Interviewer: The nanobody covers a surface of strands and loops on an RNA-binding S4 domain-containing protein from Gammaproteobacteria.

The target sequence is: MAQNTNVTITGEYIELNKLLKFESLVDSGGHAKQVIADGLVFVNGEVATQTRKKIINGDVVEFNGEYLRIHAN

The starting nanobody is: QVQLQESGGGLVQPGGSLRLSCAASGSGLDIGSMGWYRQAPGKQRELVAAIDSGGNTNYADSVKGRFTISRDNAKNTVYLQMNSLKPEDTAVYYCTAFLLRTKDPYWGQGTQVTVSS

In silico complex, binder last:
């Protein structure tokens, strides 16, 4: 049912808007900003409205039924 | 383990109303977001509405003004009040809940809503 994707990041964090774009969940940075501002994105079960929210190891990001599990090296 | 039980689906005429309920049960429940997704035959699953533990809500554009999501945190239950139903709302509706302790999503088995004259 739900699709889970493990995302590996090489730094301490990735910004939420860039994560959505990098994972091709949105078409552009503007699209990322819009869906975040509209409250369509959840981080660890809470709505996230900060476009550049820092997403770190262990975070789970949800958008449109897709779940991204973040792993840092 | 968390189990989600939907109820309230059924057959309704266009313009009618339905209220869906979804109760979460299990031990150690610490529920973050809850929500409703729907999937019509031959279409991709889509978000209908979601609500976080603080009561912040979001709706798909296609249902804004017609559907209202709410939750009762004491009962770990989410509701979807569906007014002014259209044939395009016909779908299986799935309840979701995100468990904070394990950071895992859970899904109900779905309830059928059919809007037909």
């Amino acid at each position: 049912m739900a699709q889970n994707t493990n995302v590996t990041i090489t730094g301490e964090y990735i910004e939420l808007n860039k994560l959505l774009k990098f994972e091709s969940l949105v078409d552009s940075g503007g699209h990322a900003k819009q869906v975040i501002a509209d409250g369509l994105v959840f981080v660890n079960g809470e709505v996230a409205t900060q476009t550049r929210k820092k997403i770190i190891n262990g975070d789970v990001v949800e958008f449109n039924g897709e779940y991204l599990r973040i792993h840092a090296n | 383990q968390v189990q989600l039980q939907e109820s309230g689906g059924g057959l309704v005429q266009p313009g009618g109303s339905l209220r869906l309920s979804c109760a979460a049960s299990g031990s150690g429940l610490d529920i973050g977001s809850m929500g409703w997704y729907r999937q019509a035959p031959g279409k991709q699953r889509e978000l209908v509405a979601a609500i976080d533990s603080g009561g912040n809500t979001n709706y798909a554009d296609s249902v804004k003004g017609r559907f209202t999501i709410s939750r009762d945190n004491a009962k770990n239950t989410v509701y979807l009040q569906m007014n002014s139903l259209k044939p395009e709302d016909t779908a299986v509706y799935y309840c979701t809940a995100f468990l904070l302790r394990t950071k895992d999503p859970y899904w109900g088995q779905g309830t059928q809503v059919t809007v037909s004259s």

Numbering runs sequentially along each chain, with no antibody scheme. How do the two meet?

Designer: The binder's CDR1 and CDR2 lie around target F42, while CDR3 reaches across target V60, Y67 and R69. Framework Y37 hydrogen-bonds to target E62. These structures are computed rather than measured, as is every verdict on whether a mutation strengthens, weakens or maintains binding.

Interviewer: What does S33->Y/F98->M do in the first round?

Designer: Predicted binding is much weaker. CDR1's S33 originally rests on target F42 and G45, and CDR3's F98 on target N44, G45, V60 and Y67. The variant cannot be placed reliably, and neither mutation can be blamed alone.

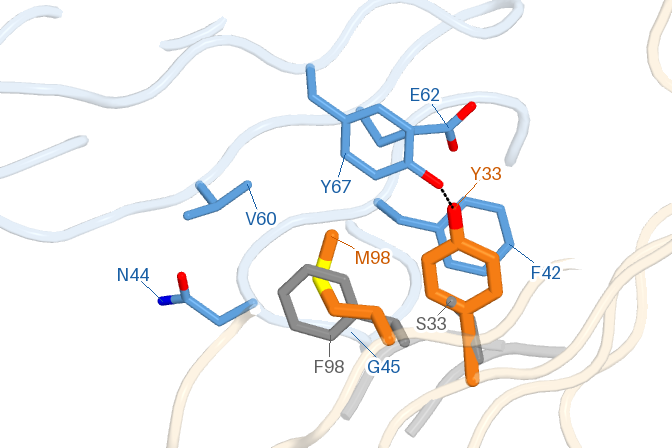
S33->Y/F98->M near target F42, G45 and Y67, with old side chains gray, new ones orange and target residues blue. Throughout, dashed lines are the polar contacts of just the one model drawn; the text counts only contacts that most of the models share.

Interviewer: And S33->L?

Designer: The calculation strongly favors it, so it enters the working design. Leucine keeps serine's contacts with target F42 and G45, including the backbone hydrogen bond, and probably covers the F42 ring better. Binder L47 and W107 gain packing on target F42 and Y67 respectively, while CDR2 loses contacts with target V47.

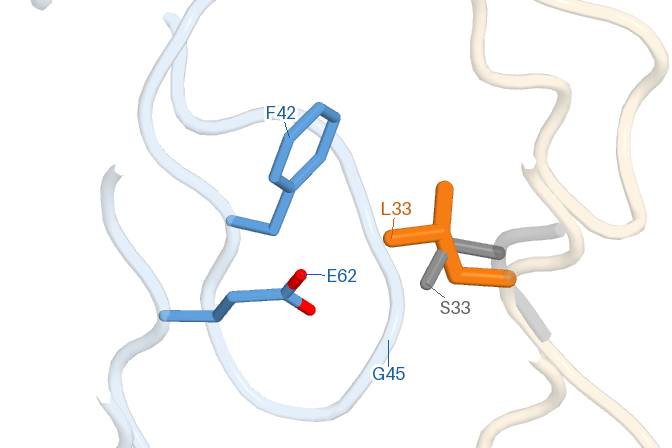
S33->L beside target F42, G45 and E62.

Interviewer: What about T102->Y/P105->I in CDR3?

Designer: The pair is predicted to weaken binding. T102 grazes target R69, whereas tyrosine finds no lasting partner. Isoleucine lies on target Y67 as proline does, but the binder shifts and its Y37 loses hydrogen bonds to target E62 and G65.

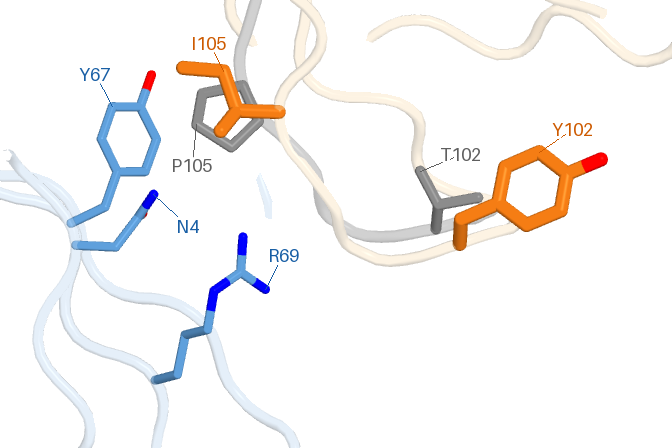
T102->Y/P105->I with target N4, Y67 and R69.

Interviewer: How does G32->Y/L100->V fare?

Designer: It is heavily disfavored. Binder G32 in CDR1 and L100 in CDR3 only brush target G45 and N44, and the variant has no dependable binding geometry. Tyrosine may not fit where glycine sits, though this round doesn't separate the mutations.

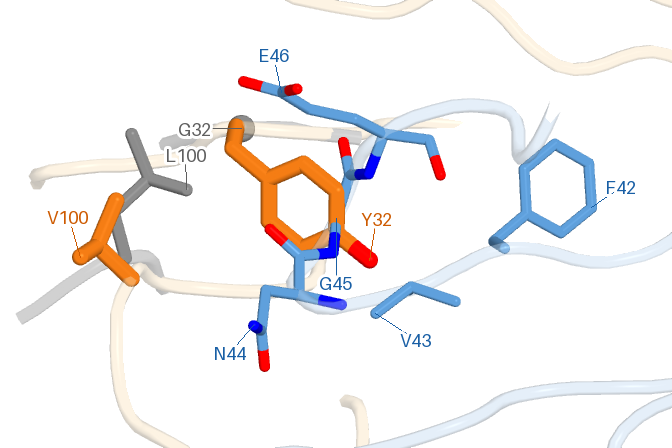
G32->Y/L100->V laid onto the earlier pose, near target N44 and G45.

Interviewer: What happens with L33->F?

Designer: Predicted binding is far weaker. Phenylalanine retains leucine's contacts and also reaches target E62 and Y67. However, binder L47 and W107 lose their packing on target F42 and Y67, and binder D52 approaches the like charge of target E46. The ring may be too bulky to let its neighbors settle.

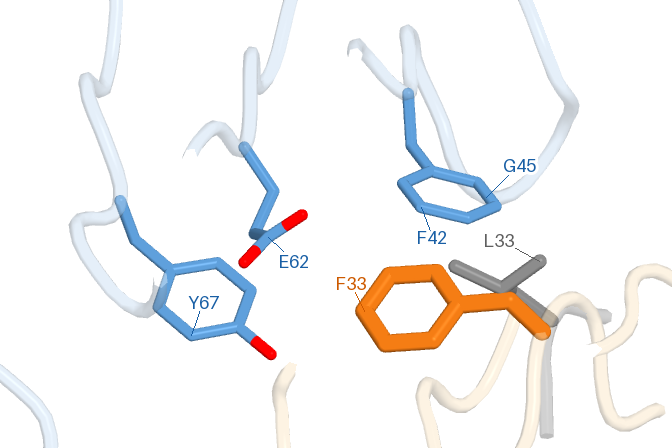
L33->F among target F42, G45, E62 and Y67.

Interviewer: And P105->V?

Designer: The calculation disfavors it. Valine, like proline, sits against target Y67, but framework Y37 and R45 lose hydrogen bonds to the target G65 backbone. The effect seems to spread beyond the mutated loop.

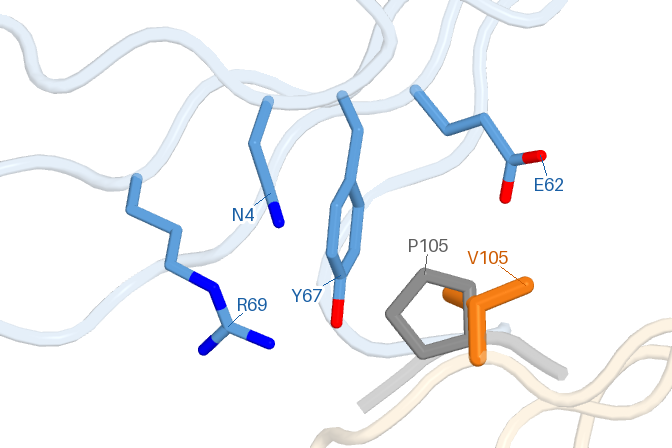
P105->V near target E62, Y67 and R69.

Interviewer: What comes of K103->N/P105->F?

Designer: It is predicted to weaken binding greatly. In CDR3, lysine's long chain lies along target N44 and V60; asparagine trades that packing for a hydrogen bond to N44. Phenylalanine extends from target Y67 to V60 and E62, but this broader contact doesn't rescue the pair.

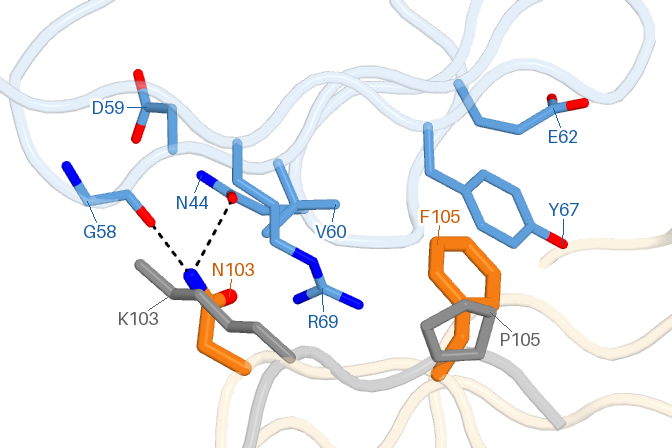
K103->N/P105->F with target N44, V60, E62 and Y67.

Interviewer: How about K103->Q alone?

Designer: Predicted binding is weaker. Glutamine preserves the contacts with target G58, V60 and R69, and hydrogen-bonds to N44 instead of packing there. Losing the positive charge near an acidic stretch of the target may matter, but the contacts give no clear explanation.

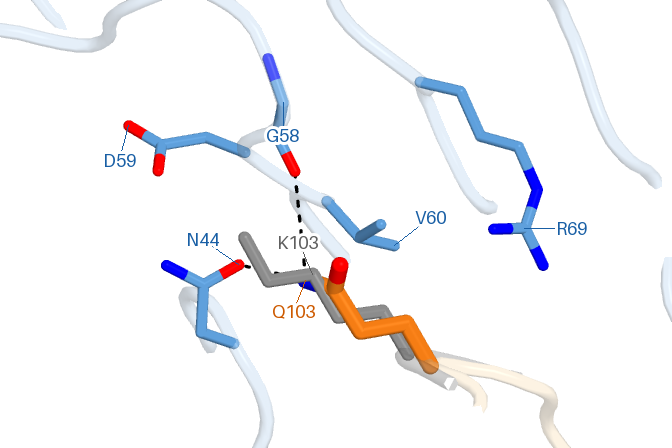
K103->Q beside target N44, G58, V60 and R69.

Interviewer: And F98->I?

Designer: That is sharply disfavored. The working design's F98 covers target N44, G45 and V60, and with isoleucine no trustworthy complex emerges. A broad, flat ring probably suits this patch, which also fits the earlier round involving methionine.

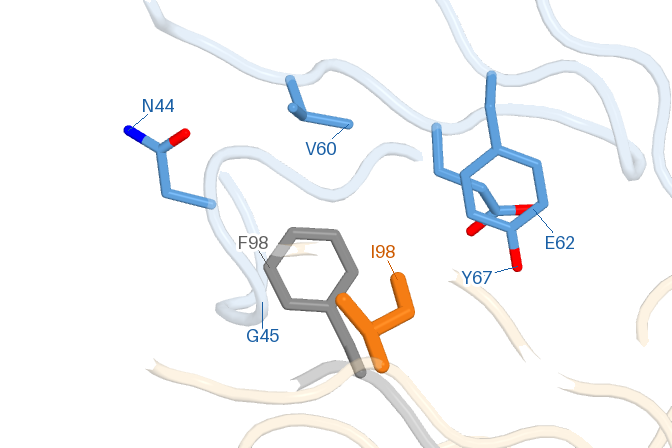
F98->I facing target N44, G45 and V60.

Interviewer: What does P105->K do?

Designer: It makes predicted binding much weaker. Lysine stays on target Y67 and adds a salt bridge to E62, while binder Y37 and R45 lose their bonds to target G65. The new charge pair may not repay the cost of confining a flexible, well-hydrated side chain.

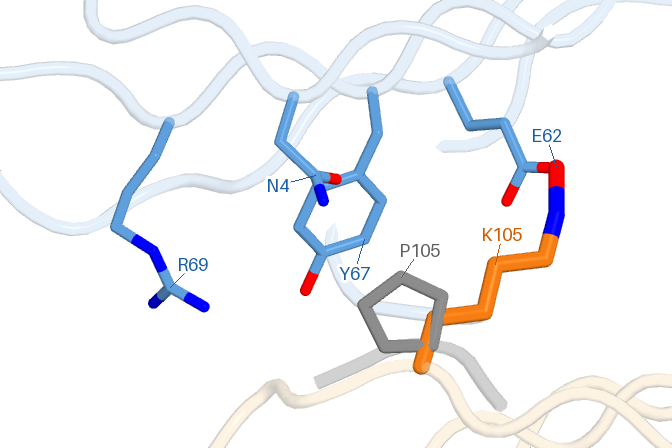
P105->K near target E62 and Y67.

Interviewer: What about N58->Q/P105->T?

Designer: The pair is disfavored. In CDR2, N58 hydrogen-bonds to the backbone of target D38 and G39, whereas the longer glutamine moves to target L40 and F42. Threonine hardly reaches target Y67, and binder W107 loses its packing there too. Either mutation could be responsible.

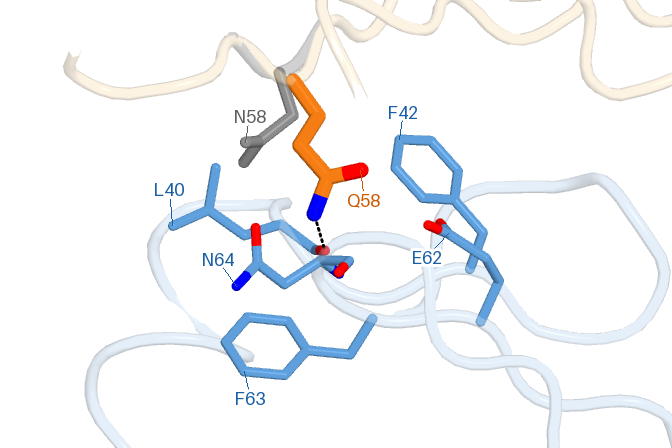
N58->Q near target L40 and F42, with the old binder laid onto the new pose.

Interviewer: And D52->Y in CDR2?

Designer: Predicted binding is far weaker. Aspartate only skims target G45 and V47, yet the tyrosine variant finds no convincing placement. There may be too little room for a ring, even where contact is light.

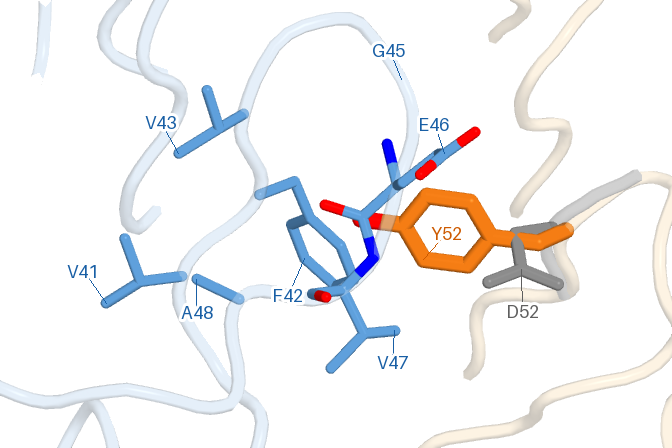
D52->Y laid onto the earlier pose, beside target G45, E46 and V47.

Interviewer: How does D104->E/P105->G turn out?

Designer: It is predicted to strengthen binding, and both mutations join L33 in the working design. Position 104 gives up its salt bridge with target R69 and rests on target A2. Glycine leaves target Y67 and makes backbone hydrogen bonds with target Q3 and N4. Its flexibility may let CDR3 follow the target's N-terminus, though neither mutation is isolated. Binder Y37 and R45 lose their bonds to target G65 here too, so that loss alone cannot explain the earlier results at 105.

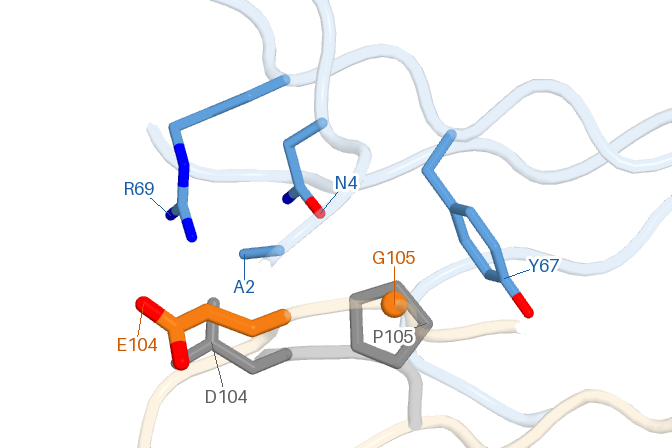
D104->E/P105->G with target A2, N4, Y67 and R69.

Interviewer: What about G54->K?

Designer: The calculation disfavors it. Neither residue at this CDR2 position touches the target consistently, so contacts don't explain it. The loop may simply prefer glycine's backbone freedom.

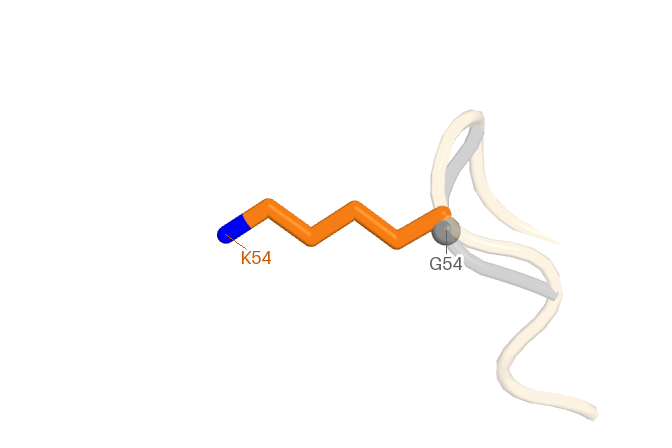
G54->K, with no target residue close enough to draw.

Interviewer: And T96->N, at the base of CDR3?

Designer: Predicted binding is much weaker. Threonine scarcely meets target E62 and Y67, while asparagine packs against Y67 and hydrogen-bonds to it. Binder N58 comes off target F42, but that hardly explains so large an effect. Threonine's branched shape may help support the loop's base.

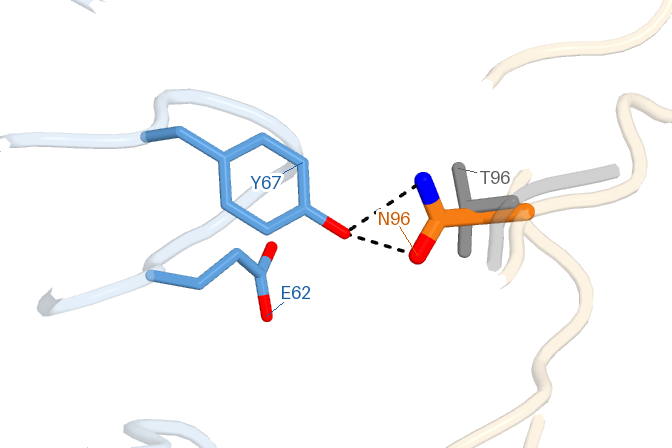
T96->N beside target E62 and Y67.

Interviewer: What does K103->R give?

Designer: Weaker predicted binding. Lysine now lies on target V60, with backbone bonds to target N4 and R69. Arginine keeps the R69 bond and adds others to target N44 and G58, but loses V60 and N4. Positive charge alone is apparently not enough.

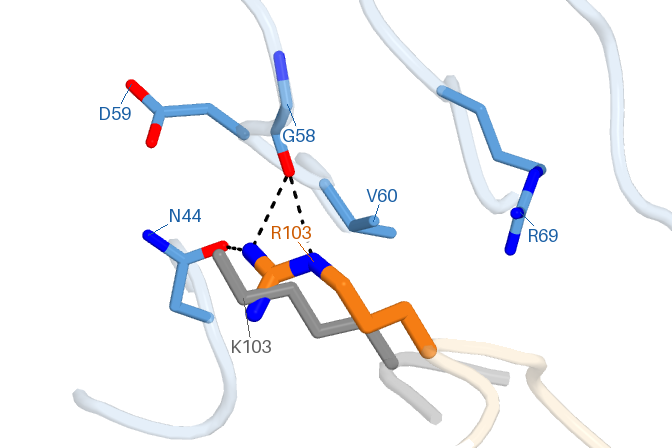
K103->R near target N44, G58, V60 and R69.

Interviewer: And K103->E?

Designer: It is strongly disfavored. Glutamate retains the backbone bonds and forms a salt bridge with target R69, but no longer covers target V60. Taken together, the variants suggest this site suits lysine's combination of a slender hydrocarbon chain and a positive tip.

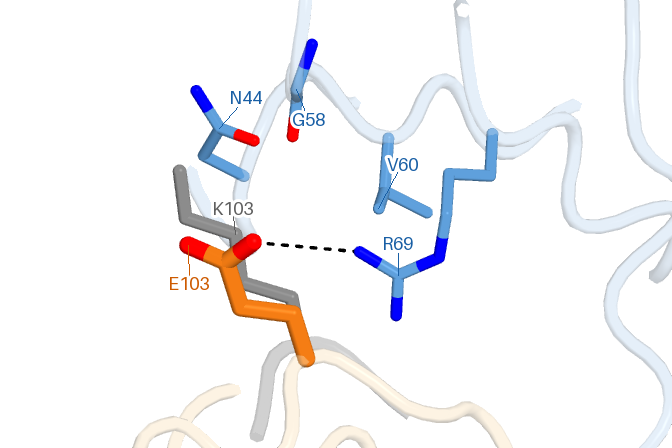
K103->E with target N44, V60 and R69.

Interviewer: What happens on reverting with L33->S?

Designer: Predicted binding becomes far weaker. Serine still touches target F42 and G45 and even hydrogen-bonds to E62, but binder L47 and N58 both lose their packing on F42. This supports the idea that leucine holds together a nonpolar cluster around that ring.

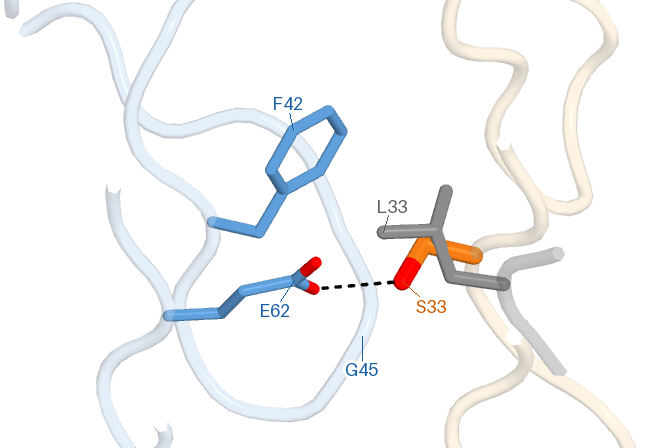
L33->S beside target F42, G45 and E62.

Interviewer: And N58->T?

Designer: Predicted binding is stronger, and the mutation is kept. Asparagine by now rests on target F42 and V47; threonine instead lies against target G39 and L40 and hydrogen-bonds to the G39 backbone. Its hydroxyl and methyl groups seem suited to this partly polar loop. Binder L33 and Y37 also regain bonds to the backbone of target G45 and G65 respectively.

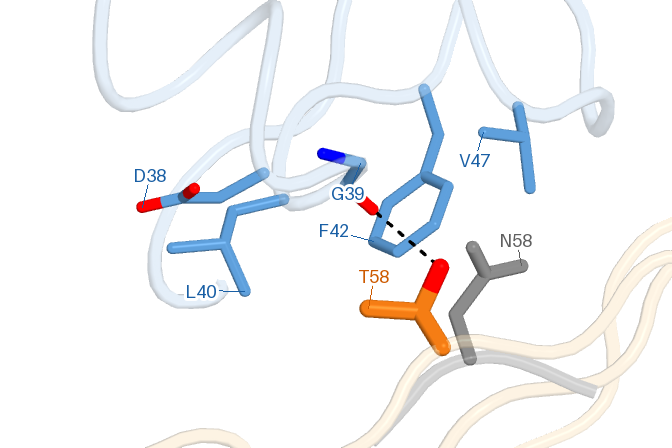
N58->T near target G39, L40, F42 and V47.

Interviewer: Which design comes out best overall?

Designer: The one carrying S33->L/N58->T/D104->E/P105->G. Its predicted binding is much stronger than the starting design's, and its interface is modelled with confidence.

Its sequence is: QVQLQESGGGLVQPGGSLRLSCAASGSGLDIGLMGWYRQAPGKQRELVAAIDSGGNTTYADSVKGRFTISRDNAKNTVYLQMNSLKPEDTAVYYCTAFLLRTKEGYWGQGTQVTVSS

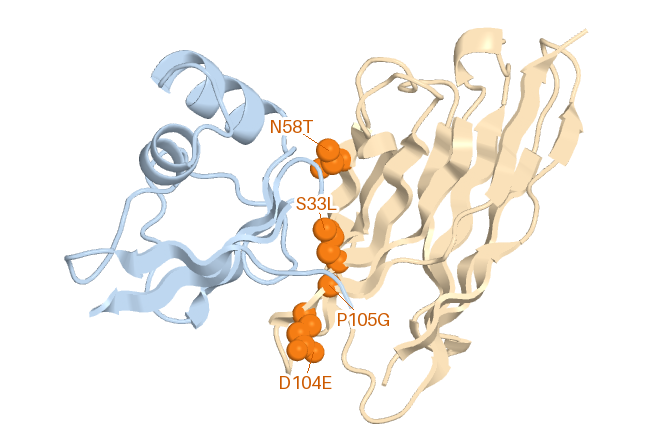
The whole final complex, with the target pale blue, the binder pale orange and side chains that differ from the start as orange spheres.

Interviewer: So what does this target want from a binder?

Designer: The predictions favor nonpolar cover for target F42, with a medium-sized leucine at binder position 33, alongside L47 and A50. They favor an aromatic ring at 98 over target N44, G45 and V60, lysine at 103 along target V60, and a compact threonine at 58 against target G39 and L40. Glutamate at 104 and glycine at 105 are favored as a pair, meeting the target's N-terminus. Framework Y37 and W107 complete the modelled interface at target E62, G65 and Y67, though neither is varied.

The calculations disfavor serine or phenylalanine at 33, tyrosine at 52, lysine at 54, asparagine at 96, and valine or lysine at 105. They also caution against chasing a new hydrogen bond or salt bridge at the expense of existing packing.